User: An asparagine stands just ahead of a cluster of prolines in a loop of large ribosomal subunit protein uL11, and a 75-residue minibinder is designed against that site.

The target is: MAKKVMTVIKLQIPAGQANPAPPVGPALGQHGVNIMEFCKAYNAQTMDKLGQIVPVEITVFVDRTFTFITKTSPAARLLLQAAELETEDGKGSGEPNRERCGVIHKDKVREIARTKMPDLNTQDLDAATRIIEGTAHSMGLEVVDSIEPGDGQEPGDDASGEGVAS

The starting binder is: PSWEIVERELRKFFENAEEARKYFMRDLERQIREMMEREDVTPEDILREVNREIEEFVEVYRGQLEILLRKLERQ

This is the structural model for those sequences.
Amino acid sequence: MAKKVMTVIKLQIPAGQANPAPPVGPALGQHGVNIMEFCKAYNAQTMDKLGQIVPVEITVFVDRTFTFITKTSPAARLLLQAAELETEDGKGSGEPNRERCGVIHKDKVREIARTKMPDLNTQDLDAATRIIEGTAHSMGLEVVDSIEPGDGQEPGDDASGEGVAS
Amino acid sequence: PSWEIVERELRKFFENAEEARKYFMRDLERQIREMMEREDVTPEDILREVNREIEEFVEVYRGQLEILLRKLERQ
Repeated sequence: MAKKVMTVIKLQIPAGQANPAPPVGPALGQHGVNIMEFCKAYNAQTMDKLGQIVPVEITVFVDRTFTFITKTSPAARLLLQAAELETEDGKGSGEPNRERCGVIHKDKVREIARTKMPDLNTQDLDAATRIIEGTAHSMGLEVVDSIEPGDGQEPGDDASGEGVAS
Repeated sequence: PSWEIVERELRKFFENAEEARKYFMRDLERQIREMMEREDVTPEDILREVNREIEEFVEVYRGQLEILLRKLERQ
């Protein structure tokens, strides 16, 4: 049975660094939410995103329990991070990876799409992947289909009627 | 790293920790009061909860201190 929502709290917290200091403590304390329980859960969920400021929506229920969702970083930031792993560790200081021949594998784009699906209003991973590919292209990243174990399998023109003639 | 940089960063860390401690203690006191109003709660239950909350608070700040120390060692 779904619990009734009392309020939604929206915060922006550095990944892995939630603590009871403002703004977290006052926002949660006003509604009787267990501050340390939230901090522990948030930090655990965002440890793989250190260095990012992660938006969070905290849903508080009438029984003072809560759930939260972390909003994904903008797709552009996730794509840059993945592209840096493919080429080498980026500078990390103010220079996007696109001028360094930014290349990202389609598998990585798919993983980013999976991460962004809660924000993309779609349940189809292939559709979400295409959306993220568009973002990668618009920011200057090349999406490659990874290493070519089978170069002969191109998505060529399927319109040829070789399968139709019976 | 210069001692001026170290002092500045530690001061920020302690100021943040002082604010955090104030909210942590208020929230812990509230939680304990709510627990004491329940008929199925023993004093031992309360002491275990206090210990758990304190351990979580320390863990959060130990982790943040480790991050700060690594940052300062690179300078």

How do they meet?

Reply: The binder's first helix lies across target Pro20, Pro22 and Ile35, while its second runs past that asparagine, Asn19, as well as Met36 and Lys40. Every structure and binding verdict here is a prediction from modelling, not a measurement. Each mutant is compared with the parent, the best design so far.

User: Binder Arg30 hydrogen-bonds to the backbone of target Gly32, and binder Gln64 to target Gln17 and Asn19. Is predicted binding preserved, improved or reduced by R30H with Q64R?

Reply: Reduced. Arg64 bonds to both the backbone and side chain of target Gln17, but His30 makes no lasting contact, and binder Asp27 loses its bond to target Ile35. Histidine may be too short to replace arginine here.

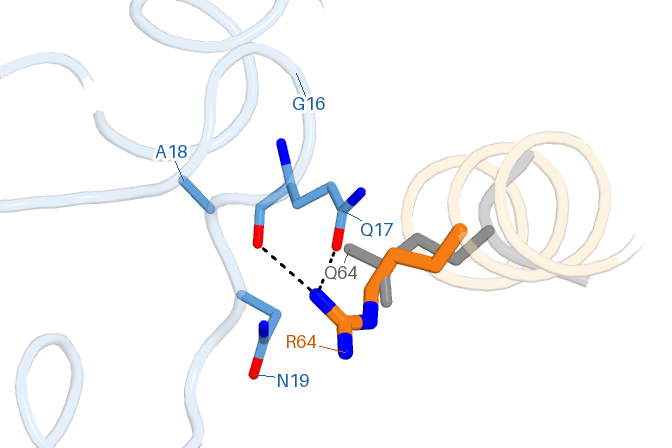
Q64R beside target Gln17 and Asn19, with the old side chain gray, the new one orange and target residues blue. Throughout, dashed lines are the polar contacts of just the one model drawn; the text goes by what most predictions agree on, which may be fewer bonds.

User: Binder Tyr23 covers target Pro20, Pro22, Gly25 and Pro26, while binder Val60 and Tyr61 meet target Asn19. Any predicted penalty from Y23L, V60Y and Y61K?

Reply: Yes, a large one. No reliable binding arrangement emerges, so the contacts cannot show which mutation is responsible.

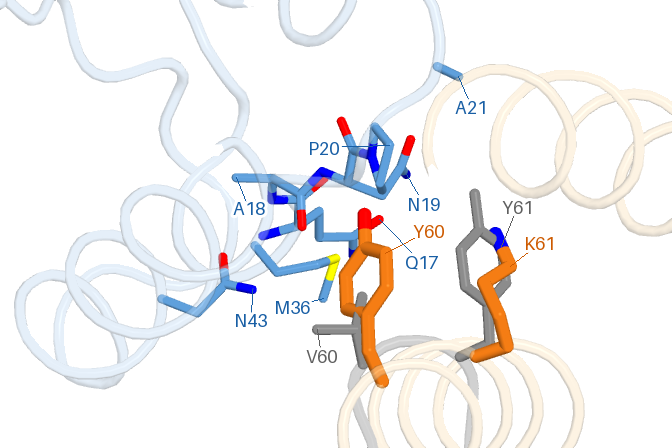
V60Y and Y61K near target Asn19, Pro20 and Met36, with the mutant overlaid on the parent's pose.

User: Binder Asn16 hydrogen-bonds to target Asn19, which binder Val60 also touches. Do N16Q and V60Q hurt or help in the model?

Reply: They hurt badly, leaving the binder's placement uncertain. Both side chains grow longer, which may crowd the target's Asn19.

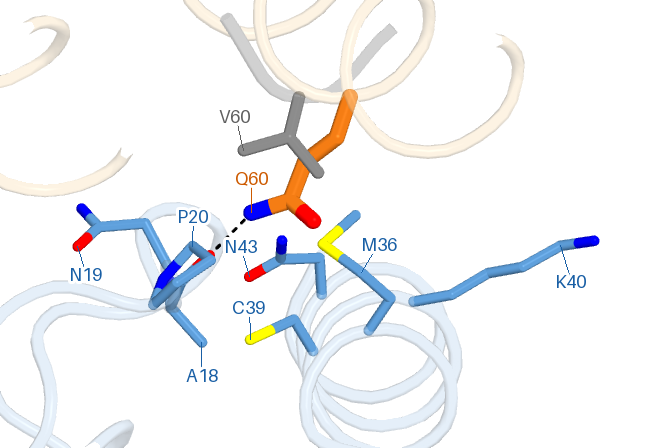
V60Q near target Asn19, Met36 and Lys40.

User: Binder Glu19 grazes target Ala21 and Pro22, and binder Phe57 rests against target Pro20 and Met36. Rank E19I with F57L against the parent.

Reply: They look equivalent in predicted binding, so the parent stays. Ile19 settles against target Ala21, and Leu57 keeps phenylalanine's partners, suggesting that a nonpolar side chain can serve without a ring. Elsewhere, new packing may offset lost hydrogen bonds to target Asn34 and Ile35.

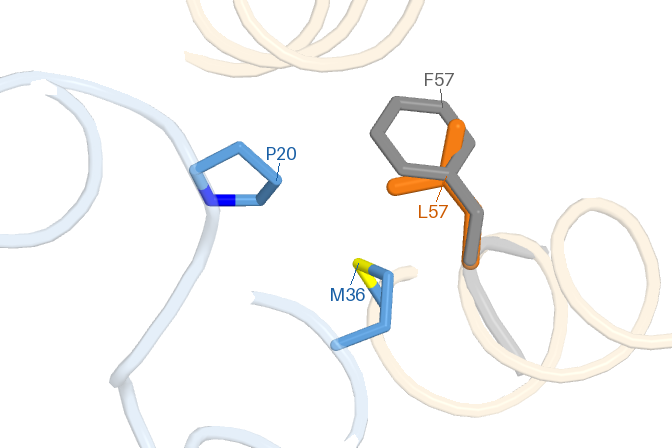
F57L beside target Pro20 and Met36.

User: Binder Asp27 bonds to the backbone of target Ile35, a turn along from Tyr23 on the target's prolines. Estimate whether Y23L with D27L improves, impairs or maintains binding.

Reply: It likely impairs it severely, and the model finds no dependable pose. Leucine's side chain cannot make aspartate's hydrogen bond, though Y23L may also contribute.

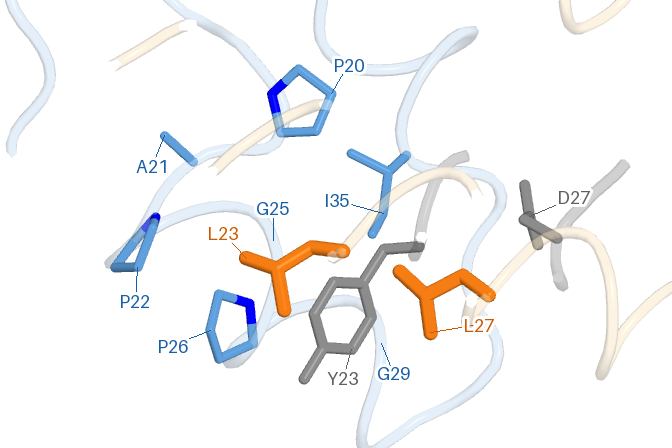
Y23L and D27L near target Pro20, Pro22, Pro26 and Ile35.

User: Y23T and F57W replace two binder rings that touch target Pro20. What happens to predicted binding?

Reply: It is reduced. Thr23 keeps target Pro20 and Gly25 but misses Pro22 and Pro26, and binder Asp27 loses its backbone bond. Trp57 retains target Pro20 and Met36. Either lost coverage or added bulk could be the cause.

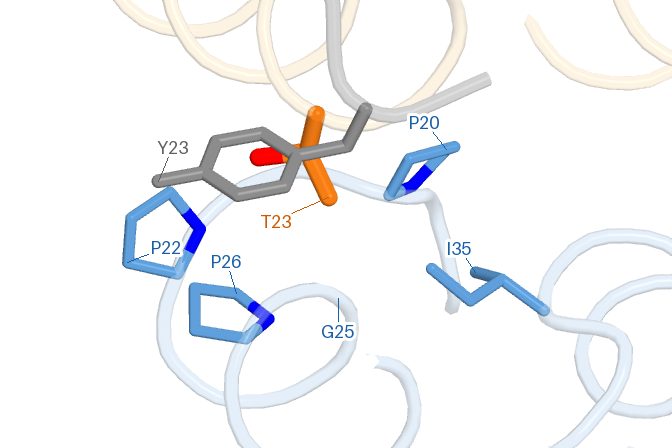
Y23T beside target Pro20, Pro22, Gly25 and Pro26.

User: Is a penalty expected from Y23D with R30H, which alter the binder's contacts with the target's prolines and Gly32?

Reply: Yes, a heavy one. Asp23 touches target Pro20 and Pro26, His30 has no stable partner, and hydrogen bonds to target Asn34 and Ile35 disappear. A charge against nonpolar proline rings is plausibly costly, on top of losing the arginine.

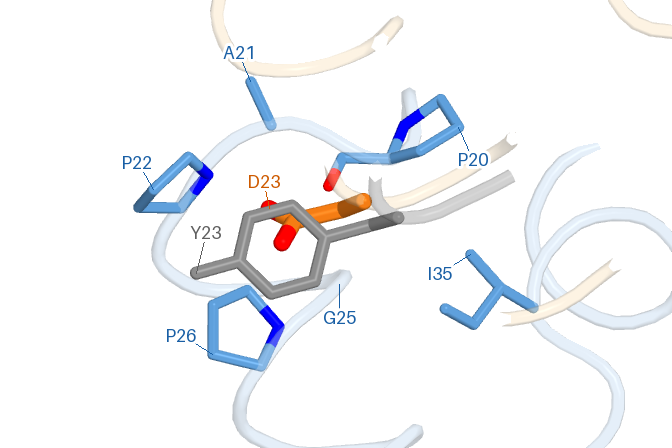
Y23D near target Pro20, Pro22 and Pro26.

User: Binder Phe24 contacts target Pro20 and Met36, Asp27 holds target Ile35, and Val60 touches target Asn19. Would F24I, D27F and V60Y be expected to hurt or help?

Reply: Hurt, greatly. Ile24 adds target Ile35, and Tyr60 bonds to the backbone of target Ala18. But Phe27 shifts to target Gly32, Val33 and Asn34 without its backbone bond, and binder Tyr23 leaves target Pro20. The larger rings may push the binder out of position.

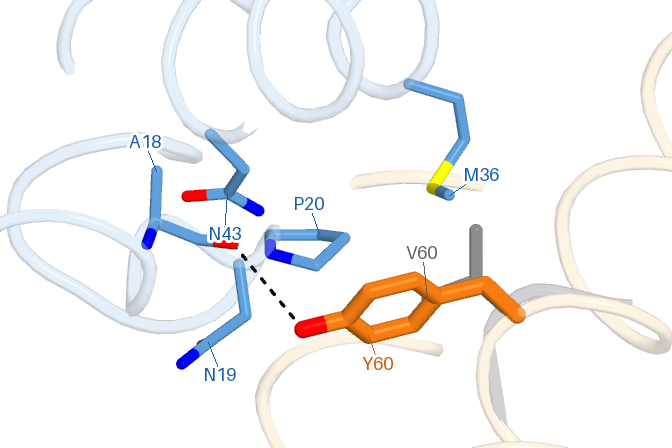
V60Y near target Ala18, Asn19 and Met36, with the parent overlaid on the mutant's pose.

User: Binder Glu53 hydrogen-bonds to target Asn34 and touches Met36, near where Phe24 and Asp27 meet the target. How does F24Y with D27Q and E53Q rank?

Reply: The parent is predicted to bind far more strongly. Tyr24 keeps target Pro20 and Met36, and Gln27 bonds to the backbone of target Val33 and Ile35. However, Gln53 disengages and binder Gln31 also releases target Asn34, which may explain the drop.

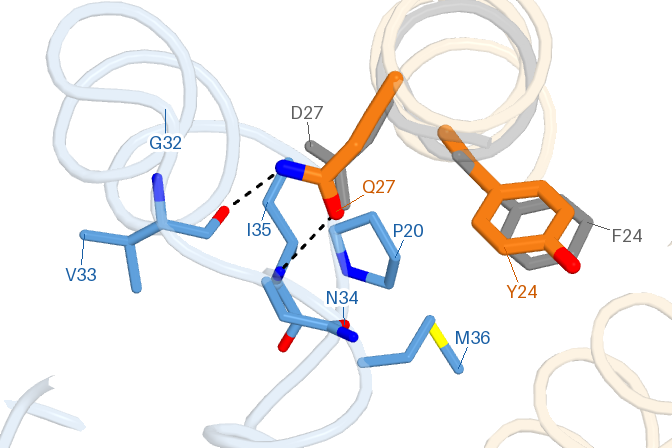
D27Q and F24Y near target Pro20, Val33, Ile35 and Met36.

User: Binder Glu56 forms a salt bridge with target Lys40, and Tyr23 spans the target's prolines. What is your estimate for Y23A with E56D?

Reply: It likely maintains binding, and the parent stays. Ala23 touches only target Pro20, and binder Asp27 loses its backbone bond, while Asp56 keeps the salt bridge and adds target Met36. Either the tyrosine ring is dispensable or Asp56 compensates.

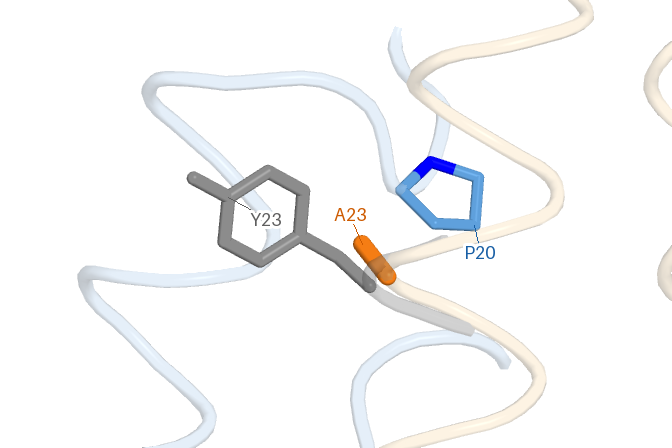
Y23A beside target Pro20, with the parent overlaid on the mutant's pose.

User: Binder Glu56 pairs with target Lys40, and Gln64 bonds to target Gln17 and Asn19. Is predicted binding preserved, improved or reduced by E56D with Q64R?

Reply: Improved, making this the new parent. Asp56 holds target Lys40 and touches Met36, while Arg64 bonds to the backbone and side chain of target Gln17. These gains may outweigh binder Arg30 now lying near a like charge, the target's own Arg64. Neither mutation can be credited alone.

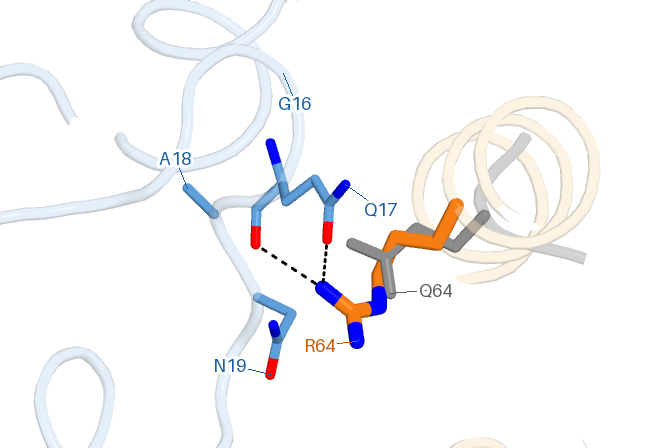
Q64R beside target Gly16, Gln17 and Asn19.

User: Binder Ala20 sits against target Pro20 and Ala21, and Glu53 bonds to target Asn34. Any modelled penalty from A20Y with E53F?

Reply: Yes, a severe one, with no trustworthy pose. Tyrosine may not fit where alanine nestles against the loop, and phenylalanine cannot supply glutamate's hydrogen bond.

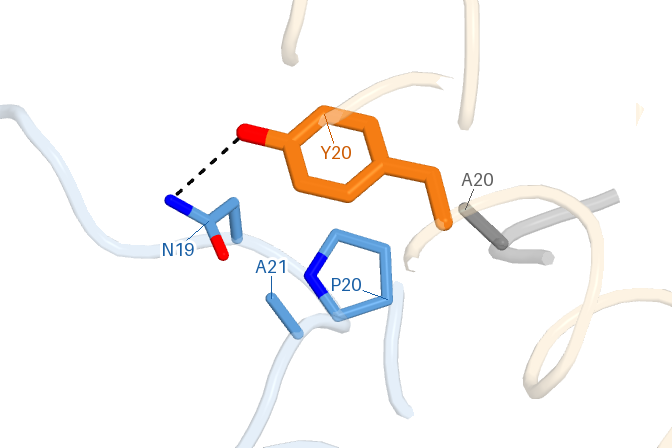
A20Y near target Asn19, Pro20 and Ala21.

User: Binder Asn16 bonds to target Asn19, and Arg30 touches target Gly32. Do N16H and R30K hurt or help predicted binding?

Reply: They hurt greatly. Neither new side chain holds a steady contact, binder Ala20 slides from target Pro20 and Ala21 to Asn19, and Val60 leaves target Asn19. Keeping a positive charge at position 30 is apparently insufficient in this pairing.

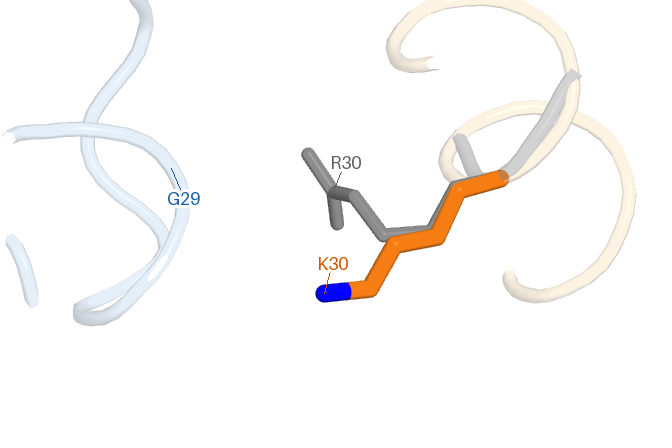
R30K near target Gly29, with the parent overlaid on the mutant's pose.

User: Binder Trp3 has no regular target contact, Gln31 bonds to target Asn34, and Arg64 bonds to target Gln17. Rank W3F with Q31I and R64I against the parent.

Reply: The mutant appears stronger in the model and becomes the parent. Phe3 remains unengaged, Ile31 only brushes target Asn34, and Ile64 lies against target Gln17 and Asn19. Hydrogen bonds are lost, so the contacts do not readily explain the gain, though compact nonpolar packing at 64 may help.

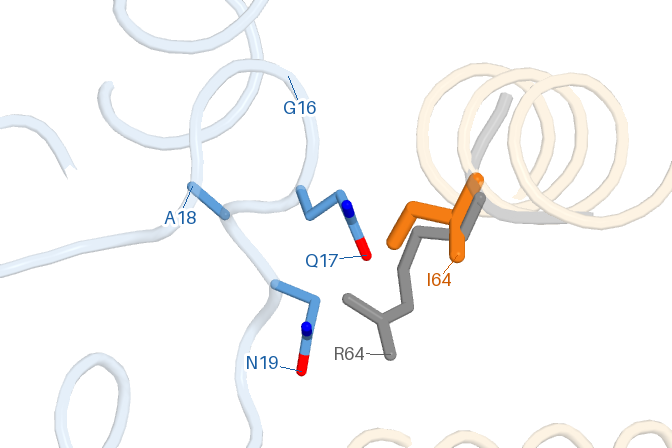
R64I beside target Gln17 and Asn19.

User: Binder Glu19 now rests against target Ala21 and Pro22, Asp27 bonds to target Ile35, and Ile64 meets target Gln17 and Asn19. Estimate the effect of E19Q, D27E and I64R.

Reply: They likely impair binding greatly. Arg64 regains its bonds to target Gln17, but Gln19 only skims its partners, and binder Glu27 and Arg30 lack the backbone bonds to target Ile35 and Gly32. The first helix seems less well seated.

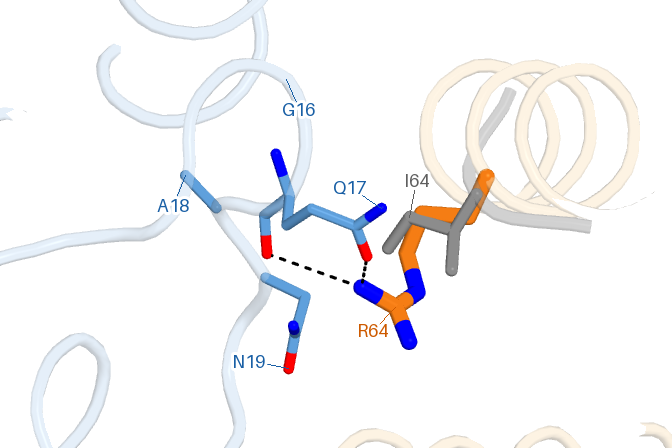
I64R beside target Gln17 and Asn19.

User: Binder Tyr61 touches and hydrogen-bonds to target Asn19, while Asp27 holds target Ile35. How does predicted binding respond to D27E with Y61E?

Reply: It is preserved, and the parent stays. Glu27 keeps the backbone bond to target Ile35, and Glu61 bonds to target Asn19 without the ring's packing. Retaining those bonds may be enough.

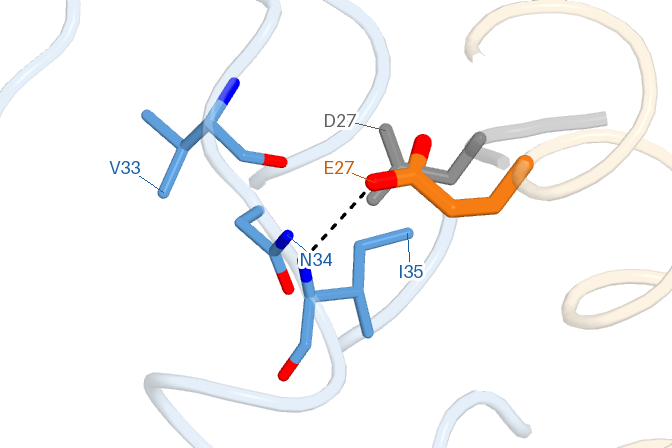
D27E near target Val33, Asn34 and Ile35.

User: Any predicted penalty from D27E with I64R, changing the binder's contacts at target Ile35, Gln17 and Asn19?

Reply: Yes, a large one. Arg64 bonds to target Gln17, but the backbone bonds from binder positions 27 and 30 are again missing. Since D27E is tolerated alongside Y61E, suspicion falls on I64R or the combination. Arginine at 64 also appears in an earlier improvement, so its effect probably depends on context.

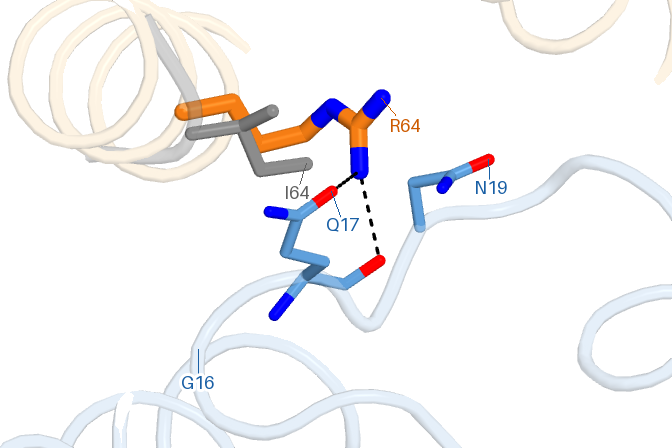
I64R near target Gly16, Gln17 and Asn19, with the parent overlaid on the mutant's pose.

User: Which design is best overall?

Reply: The one carrying W3F, Q31I, E56D and Q64I, reached by way of Arg64. It is predicted to bind far better than the start, with a confidently modelled interface.

Its sequence is: PSFEIVERELRKFFENAEEARKYFMRDLERIIREMMEREDVTPEDILREVNREIEDFVEVYRGILEILLRKLERQ

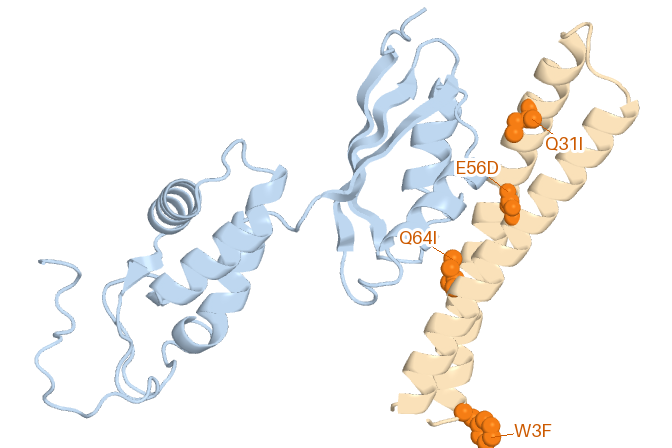
The final complex, with the target pale blue, the binder pale orange and side chains that differ from the start as orange spheres.

User: What does this target want from a binder?

Reply: The predictions favor nonpolar cover for target Pro20 and Met36, supplied by a small Ala20, Phe24, and phenylalanine or leucine at binder position 57. Tyr23 extends that cover, though alanine is tolerated alongside Asp56.

Around this patch they favor polar anchors: an acidic residue at binder 27 for the backbone of target Ile35, Arg30 for that of Gly32, Glu53 for target Asn34, and Asp56 for target Lys40, which binder Glu59 also reaches in the final design. Target Asn19 is suited by a compact Val60 and a hydrogen-bonding side chain at 61. Binder Ile64 and Ile67 lie against target Gln17.

The predictions disfavor mutants that enlarge binder positions 16, 20 or 60, put aspartate at 23, make 27 nonpolar, or replace Arg30 or Glu53. Because these mutations always come in groups, each individual lesson remains an inference.